Biochemist: Which surface does this 91-residue minibinder cover on its target, an SDR family oxidoreductase from Pseudomonadota?

The target: MLYTRIALVTGAARGTGAAIAAGLAKQGAVVAVTDLDGGGAQSVADDINAAGGQARAWTLDVTDVAQCRDVVGDICASLGDLSILVNNAGVRPRHAFDGNDRDDLWRLAMDVNVDGIRHMMLAALPALRRTRGSVINITSITASRASAQSIAYSTSKAAAQMLTQVMALELAADGIRVNAVAPGVIETPMTAPSREDPERRARLLSRIPMNRFGQPGEVVGPVVFLASDMASYMTGCVLAVDGGYLAT

The starting binder: GLKPFSEKSKETARRLYVLAIKQATDPDEARSAAVAFRRTLGREAAAEEFAKILPEMIESPDYNEEKVEEYRKIYKRVINAPDGDLFALAN

Predicted complex (target, then binder):
Amino acid sequence: MLYTRIALVTGAARGTGAAIAAGLAKQGAVVAVTDLDGGGAQSVADDINAAGGQARAWTLDVTDVAQCRDVVGDICASLGDLSILVNNAGVRPRHAFDGNDRDDLWRLAMDVNVDGIRHMMLAALPALRRTRGSVINITSITASRASAQSIAYSTSKAAAQMLTQVMALELAADGIRVNAVAPGVIETPMTAPSREDPERRARLLSRIPMNRFGQPGEVVGPVVFLASDMASYMTGCVLAVDGGYLAT
Amino acid sequence: GLKPFSEKSKETARRLYVLAIKQATDPDEARSAAVAFRRTLGREAAAEEFAKILPEMIESPDYNEEKVEEYRKIYKRVINAPDGDLFALAN
Repeated sequence: MLYTRIALVTGAARGTGAAIAAGLAKQGAVVAVTDLDGGGAQSVADDINAAGGQARAWTLDVTDVAQCRDVVGDICASLGDLSILVNNAGVRPRHAFDGNDRDDLWRLAMDVNVDGIRHMMLAALPALRRTRGSVINITSITASRASAQSIAYSTSKAAAQMLTQVMALELAADGIRVNAVAPGVIETPMTAPSREDPERRARLLSRIPMNRFGQPGEVVGPVVFLASDMASYMTGCVLAVDGGYLAT
Repeated sequence: GLKPFSEKSKETARRLYVLAIKQATDPDEARSAAVAFRRTLGREAAAEEFAKILPEMIESPDYNEEKVEEYRKIYKRVINAPDGDLFALAN
């Protein structure tokens, strides 16, 4: 489905990012696996290659403008012009509105979750113009549904959602599509019900019509779809992957 | 071909992994974040930072003696593991 495509995934060393990288590779893309944790990114790339895909790893700090430029340049020189960019790098600070760390956590969330996207878009734009590429920003249901202790996180994801829509408008003439996937509550393979408070888990589940958490792999299909020509008339879209959370 | 990790990026990594460690809700999440910290920033930086985090957990309104002891064991294991064992320890 994605043969000949070259994809870059940020925040790809674990969790949803690793699943997305593997899923794009399974569909035939050559994947640049990038993360601040270079060793983790290398491990993901090794797993993809062992499974018969094509991946290479880079260390990447999305908050560093110069590094974004240099690493994207190196990826394109090594693999060819990218045509799929997945902005998945993110941080999820929790804090009271007036908590002691409030200002630092606000800045961190805005730097990673918002400016990180902007830096990567600017770095990748020459290649995306040449390939008429597709961009998928990983946001969150908290971009549109408030959650307690989520001041910096929810605000940053709402900003990322608006940034998706504005970039879609600005880049449409270049044939670049820009969309978002907004995950709900996603469970990692390493968490088990016995390691969480059962009453808190039940309260979270009561908010989800499908009555279960999502798995990292369930974000992959929507991302592959948005990256593919199957989504050729979609730009500026926010696709919820949340078990029905936002429908209530 | 990647350049050496800049001081700015080291500070960003420190902030991110300290946050992940402090907000972990179970031992596996805490262990994975601690391994990522050490893998990215080194054994000495990890030892220094983990020594700061444990007292903060004890002073927290959410203090739980069993959780603190469990995390102490995790941090000791992560700090003392040979470099070759970090991948396995993370999983």

Structural biologist: It covers the target's Leu36 and Asp37 loop, the strand carrying Trp58 and Thr59, the loop from Val91 to Arg94, and nearby helices. All structures and binding effects here are computed predictions, not measurements.

Biochemist: Take p.Phe5Leu in the binder: keep or toss?

Structural biologist: Keep; predicted binding improves, making this the baseline. Leucine rests against target Leu36 and Thr59, as phenylalanine does. Its smaller size may let the loop settle, since binder Gly1 gains a backbone hydrogen bond to target Thr59, and binder Leu2 reaches target Gly38 and Gln42.

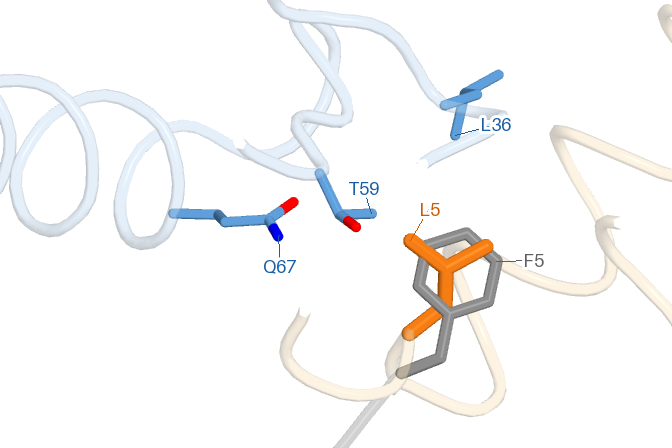
The p.Phe5Leu site, with the old side chain gray, the new one orange, and target Leu36, Thr59 and Gln67 blue. These views use one predicted model apiece and draw its polar contacts as dashes; some don't hold up in repeat predictions, and the text doesn't count them.

Biochemist: Does p.Asp28Leu impair binding?

Structural biologist: No, predicted binding is intact, and the baseline stands. In the binder's second helix, aspartate only grazes target Met190 and Thr191, and leucine finds no lasting partner.

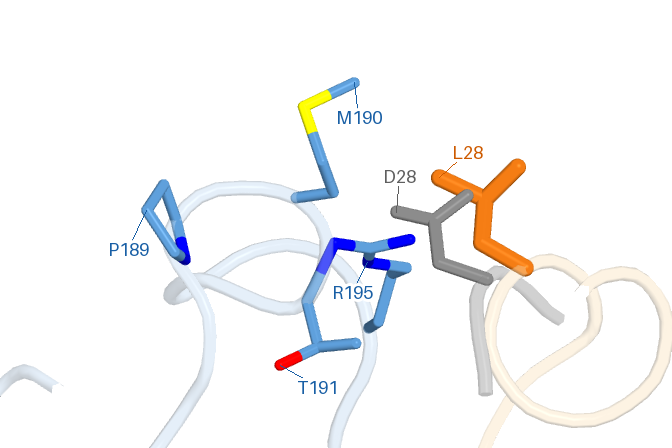
Mutation p.Asp28Leu with target Met190, Thr191 and Arg195.

Biochemist: How would binding shift with p.Leu2Met?

Structural biologist: No shift is predicted, so Leu2 stays. Methionine loses target Gln42 but still covers Gly38, Ala57 and Trp58, suggesting that either aliphatic side chain suits this patch.

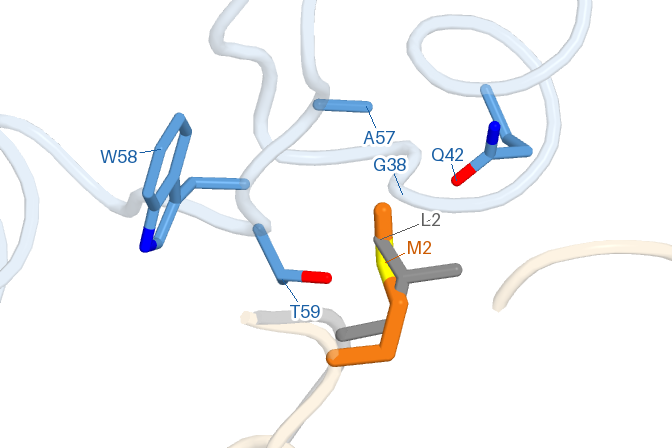
Mutation p.Leu2Met with target Gly38, Gln42, Ala57 and Trp58.

Biochemist: What would you expect p.Thr25Asp to do to binding?

Structural biologist: I expect it to strengthen binding, and it joins the baseline. This loop threonine hardly reaches target Arg94 and Arg200, whereas aspartate forms salt bridges with Arg92 and Arg94. Engaging that basic patch plausibly explains the gain.

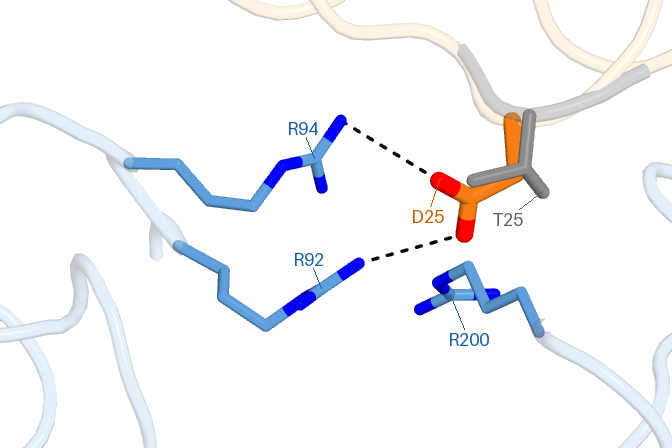
Mutation p.Thr25Asp with target Arg92, Arg94 and Arg200.

Biochemist: Next door, p.Asp26Gln: keep or toss?

Structural biologist: Either, as predicted binding is unaffected; the baseline retains Asp26. Glutamine trades contact with target Thr191 for a hydrogen bond to Glu187 and packing against Met190. Binder Asp28 picks up target Thr191, and binder Glu70 pairs with target Arg195, without net benefit.

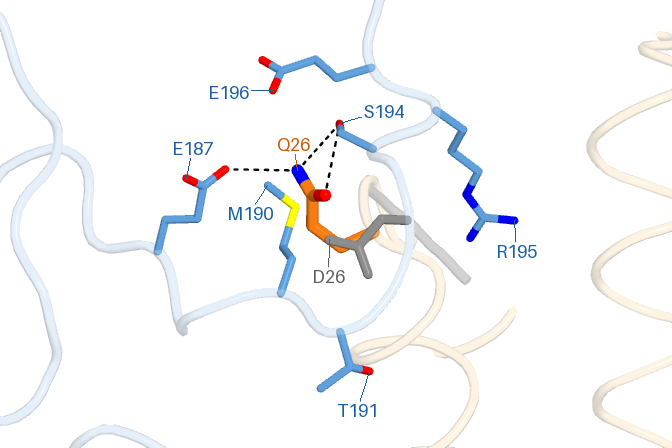
Mutation p.Asp26Gln with target Glu187, Met190 and Thr191.

Biochemist: Does p.Gly1Trp/p.Gln23Glu/p.Thr40Arg impair binding?

Structural biologist: Yes, severely in the prediction, so it is dropped. In the baseline, Gly1 and Gln23 hydrogen-bond to target Thr59 and Arg94 respectively, while binder Thr40 brushes target Leu36 and Asp37. The mutant cannot be placed reliably on the target, and no single mutation can be blamed.

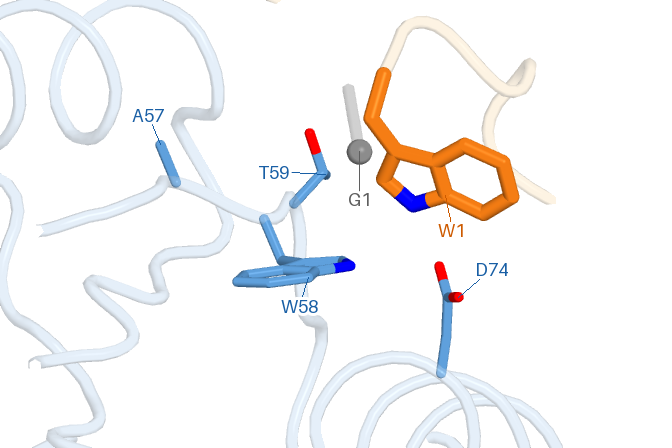
Mutation p.Gly1Trp with target Ala57, Trp58, Thr59 and Asp74.

Biochemist: How would binding respond to p.Gly1Ala?

Structural biologist: It is predicted to hold level, and Gly1 stays. The backbone hydrogen bond to target Thr59 disappears, while binder Arg39 gains contact with target Gly40. That terminal bond seems dispensable.

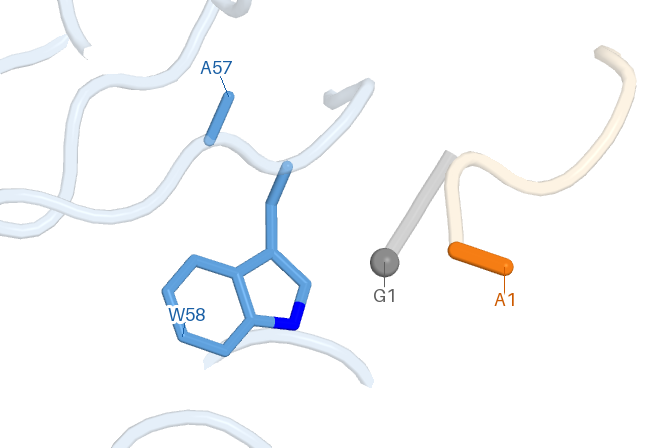
Mutation p.Gly1Ala with target Ala57 and Trp58.

Biochemist: What do you expect from p.Gly1Arg/p.Ala13Leu/p.Tyr17Leu?

Structural biologist: Much weaker predicted binding, so the baseline stands. Arg1 loses the bond to target Thr59, and Leu17 skims target Arg14 instead of Asp35, Leu36 and Asp37. Binder Leu13 still meets target Leu36, which gains binder Thr12 but loses Leu5. Crowding there is possible, though the mutations' effects are not separated.

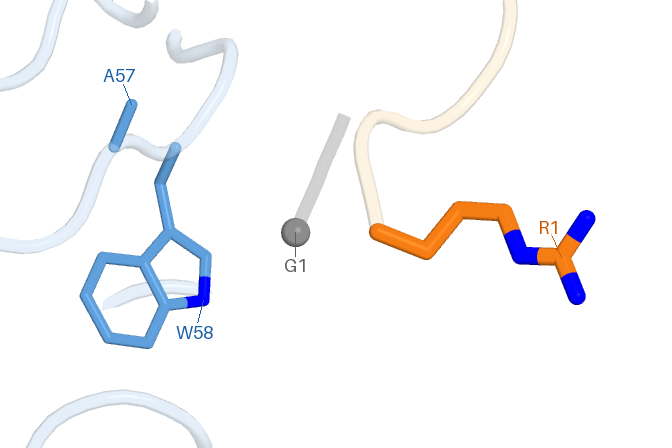
Mutation p.Gly1Arg with target Ala57 and Trp58.

Biochemist: Keep or toss p.Glu66Gln?

Structural biologist: Either; modelled binding is unaffected, and Glu66 remains. Neither side chain makes a lasting target contact from the binder's fourth helix.

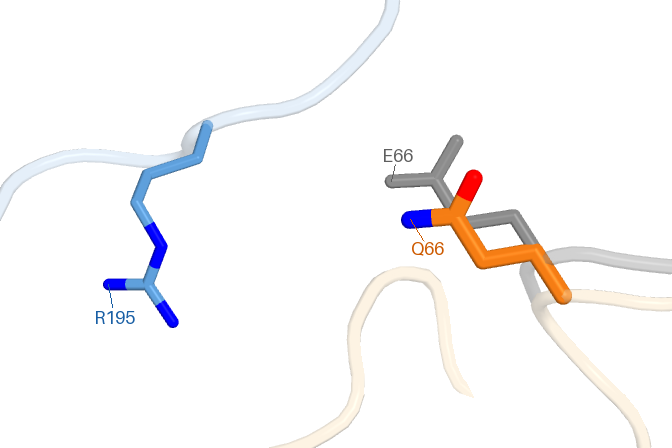
Mutation p.Glu66Gln with target Arg195.

Biochemist: Does p.Ser9Lys hurt binding?

Structural biologist: Yes, predicted binding falls sharply, so Ser9 stays. From the binder's first helix, serine sits against target Asp61 and hydrogen-bonds to it. With lysine, no dependable arrangement of the complex emerges. Its charge looks suitable, but it is probably too long for such close quarters.

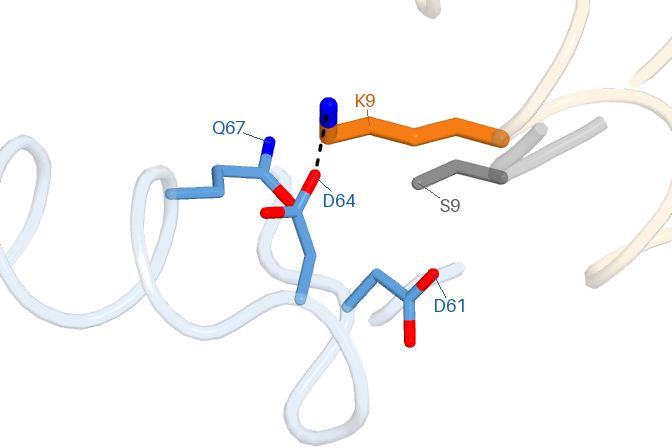
Mutation p.Ser9Lys with target Asp61, Asp64 and Gln67.

Biochemist: How would binding shift with p.Gln23Glu alone?

Structural biologist: It is predicted to weaken, so Gln23 stays. This first-helix glutamine makes hydrogen bonds with target Arg94, including to its backbone. Glutamate replaces them with a salt bridge. Its side chain cannot donate a hydrogen bond as the amide can, which may explain the poor trade.

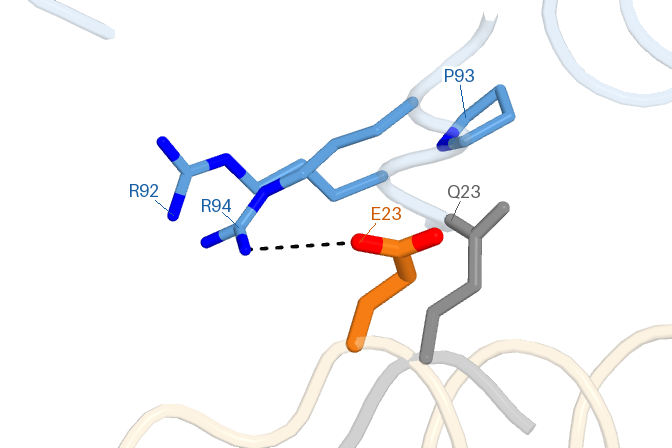
Mutation p.Gln23Glu with target Arg92, Pro93 and Arg94.

Biochemist: What, if anything, would p.Asp25Tyr do to binding?

Structural biologist: Nothing much is predicted, and Asp25 remains. Tyrosine gives up the salt bridges but hydrogen-bonds to target Arg94 and lies against it and Arg200. Engaging these arginines apparently does not require a negative charge.

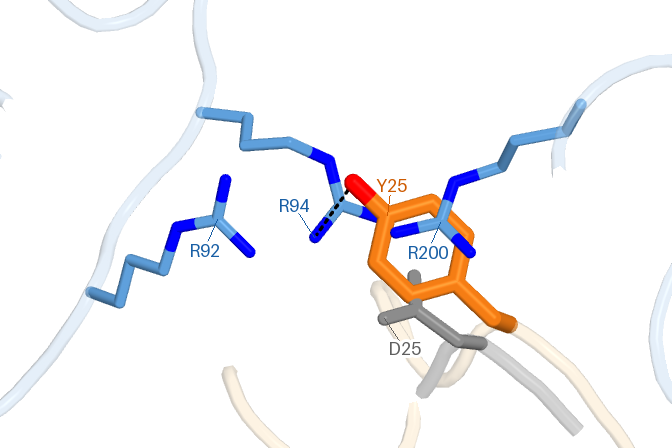
Mutation p.Asp25Tyr with target Arg92, Arg94 and Arg200.

Biochemist: And p.Leu2Phe/p.Tyr17Phe/p.Arg39Tyr: keep or toss?

Structural biologist: Toss; computed binding worsens. Binder Phe2 leaves the patch around target Trp58, although Phe17 settles against target Leu36 and Asp37. Binder Tyr39 touches target Gly38 and Gly39 but lacks arginine's salt bridge to Asp37, and binder Asp25 loses target Arg92. Any of these losses could contribute.

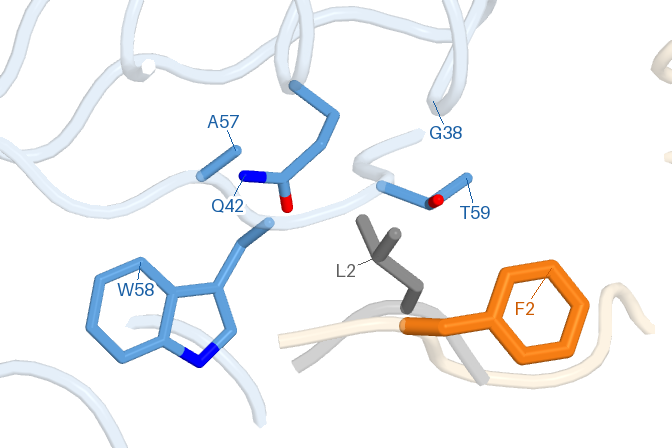
Mutation p.Leu2Phe with target Gly38, Gln42, Trp58 and Thr59.

Biochemist: Does p.Leu5Ser/p.Tyr17Glu/p.Phe87Met impair binding?

Structural biologist: Yes, predicted binding is impaired, and the baseline stands. Serine loses most of leucine's contact with target Leu36 and Thr59. Binder Glu17 gains a salt bridge to target Arg14, and Met87 preserves the contact with target Ser43. Lost hydrophobic packing may outweigh the new charge pair, but this mutant cannot establish that.

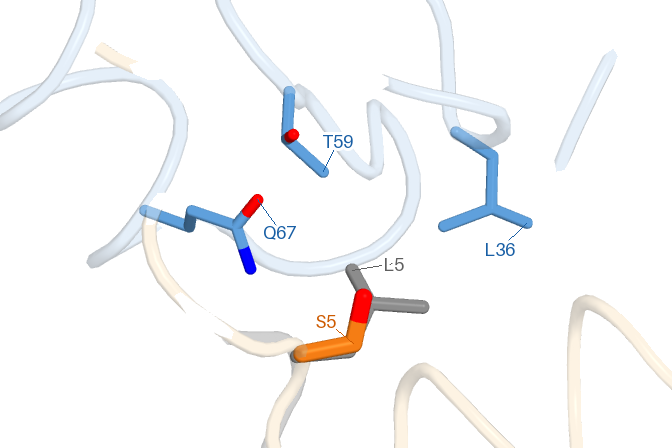
Mutation p.Leu5Ser with target Leu36, Thr59 and Gln67.

Biochemist: How would binding shift with p.Leu16Val/p.Ala20Arg/p.Phe87Ser?

Structural biologist: It is predicted to strengthen, and all three enter the baseline. In the first helix, Leu16 only skims target Leu36 and Leu108, whereas valine nestles against Leu36 and Val91. Binder Arg20 meets target Arg14 more fully than alanine does, despite their like charges. Binder Ser87 largely releases target Ser43, and binder Ser9 adds a hydrogen bond to target Asp64. The credit belongs to the combination.

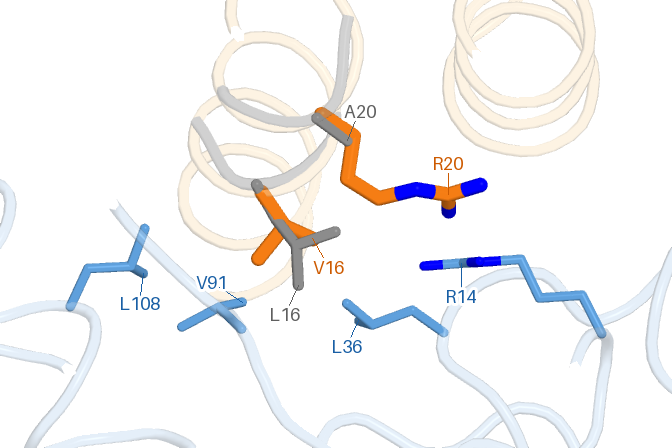
Mutations p.Leu16Val/p.Ala20Arg with target Arg14, Leu36, Val91 and Leu108.

Biochemist: What would you expect of p.Arg39Pro?

Structural biologist: Far weaker predicted binding, so Arg39 stays. Proline loses the salt bridge to target Asp37 and the contact with Gly39, while binder Ser9 loses target Asp64. Lacking a backbone amide hydrogen, proline may also distort the binder's second helix.

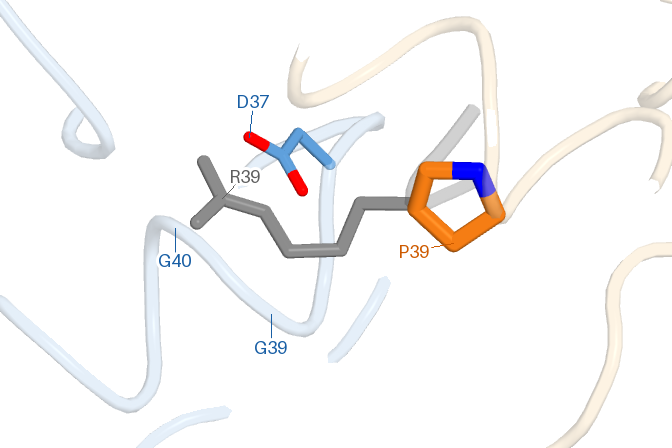
Mutation p.Arg39Pro with target Asp37, Gly39 and Gly40.

Biochemist: Keep or toss p.Arg20Gly?

Structural biologist: Either; predicted binding is about the same, and Arg20 remains. Glycine loses target Arg14, which hydrogen-bonds to binder Ser32 instead, and binder Ser9 lets go of target Asp64. Neither Arg20 nor that extra Ser9 bond appears essential.

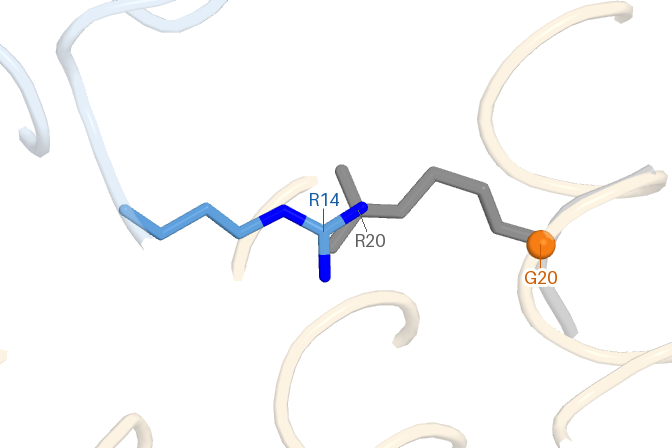
Mutation p.Arg20Gly with target Arg14.

Biochemist: Does p.Val16Ile impair binding?

Structural biologist: No, modelled binding is intact, and Val16 stays. Isoleucine keeps target Val91 and exchanges Leu36 for Leu108, so this hydrophobic patch seems to accept either beta-branched residue.

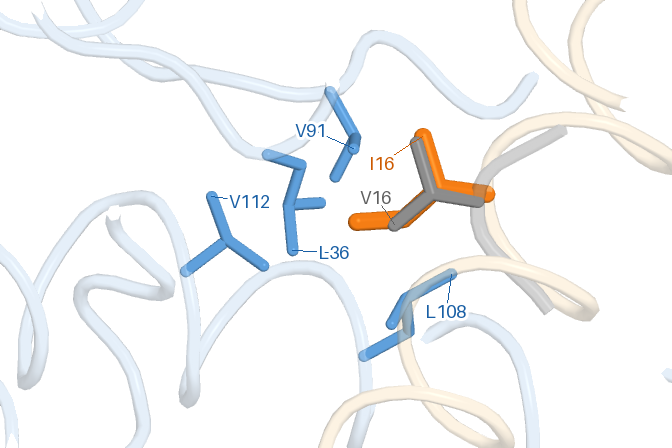
Mutation p.Val16Ile with target Leu36, Val91 and Leu108.

Biochemist: Which design ranks best overall?

Structural biologist: The one carrying p.Phe5Leu/p.Leu16Val/p.Ala20Arg/p.Thr25Asp/p.Phe87Ser. It is predicted to bind far better than the start, with a confidently modelled interface.

Its sequence: GLKPLSEKSKETARRVYVLRIKQADDPDEARSAAVAFRRTLGREAAAEEFAKILPEMIESPDYNEEKVEEYRKIYKRVINAPDGDLSALAN

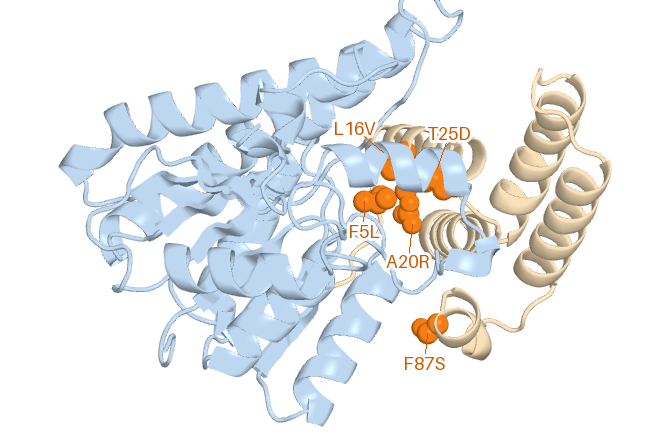
The final complex, with the target pale blue, the binder pale orange, and side chains that differ from the start as orange spheres.

Biochemist: What does this target want from a binder?

Structural biologist: The predictions favor modest aliphatic side chains over target Leu36, Trp58 and Val91: leucine or methionine at binder position 2, leucine at 5, and valine or isoleucine at 16. Around these, they favor precisely placed polar groups: a small serine at 9 for target Asp61, an amide at 23 for the backbone of target Arg94, aspartate or tyrosine at 25 for the arginine patch, and arginine at 39 for target Asp37.

They argue against lysine at binder position 9, glutamate at 23 and proline at 39. Extra bulk at 2 or 13 is suspect, though only from combined mutations, while the changes at 26, 28 and 66 make little difference. Above all, the predictions favor preserving a well-fitted hydrogen bond over replacing it with an opposite charge.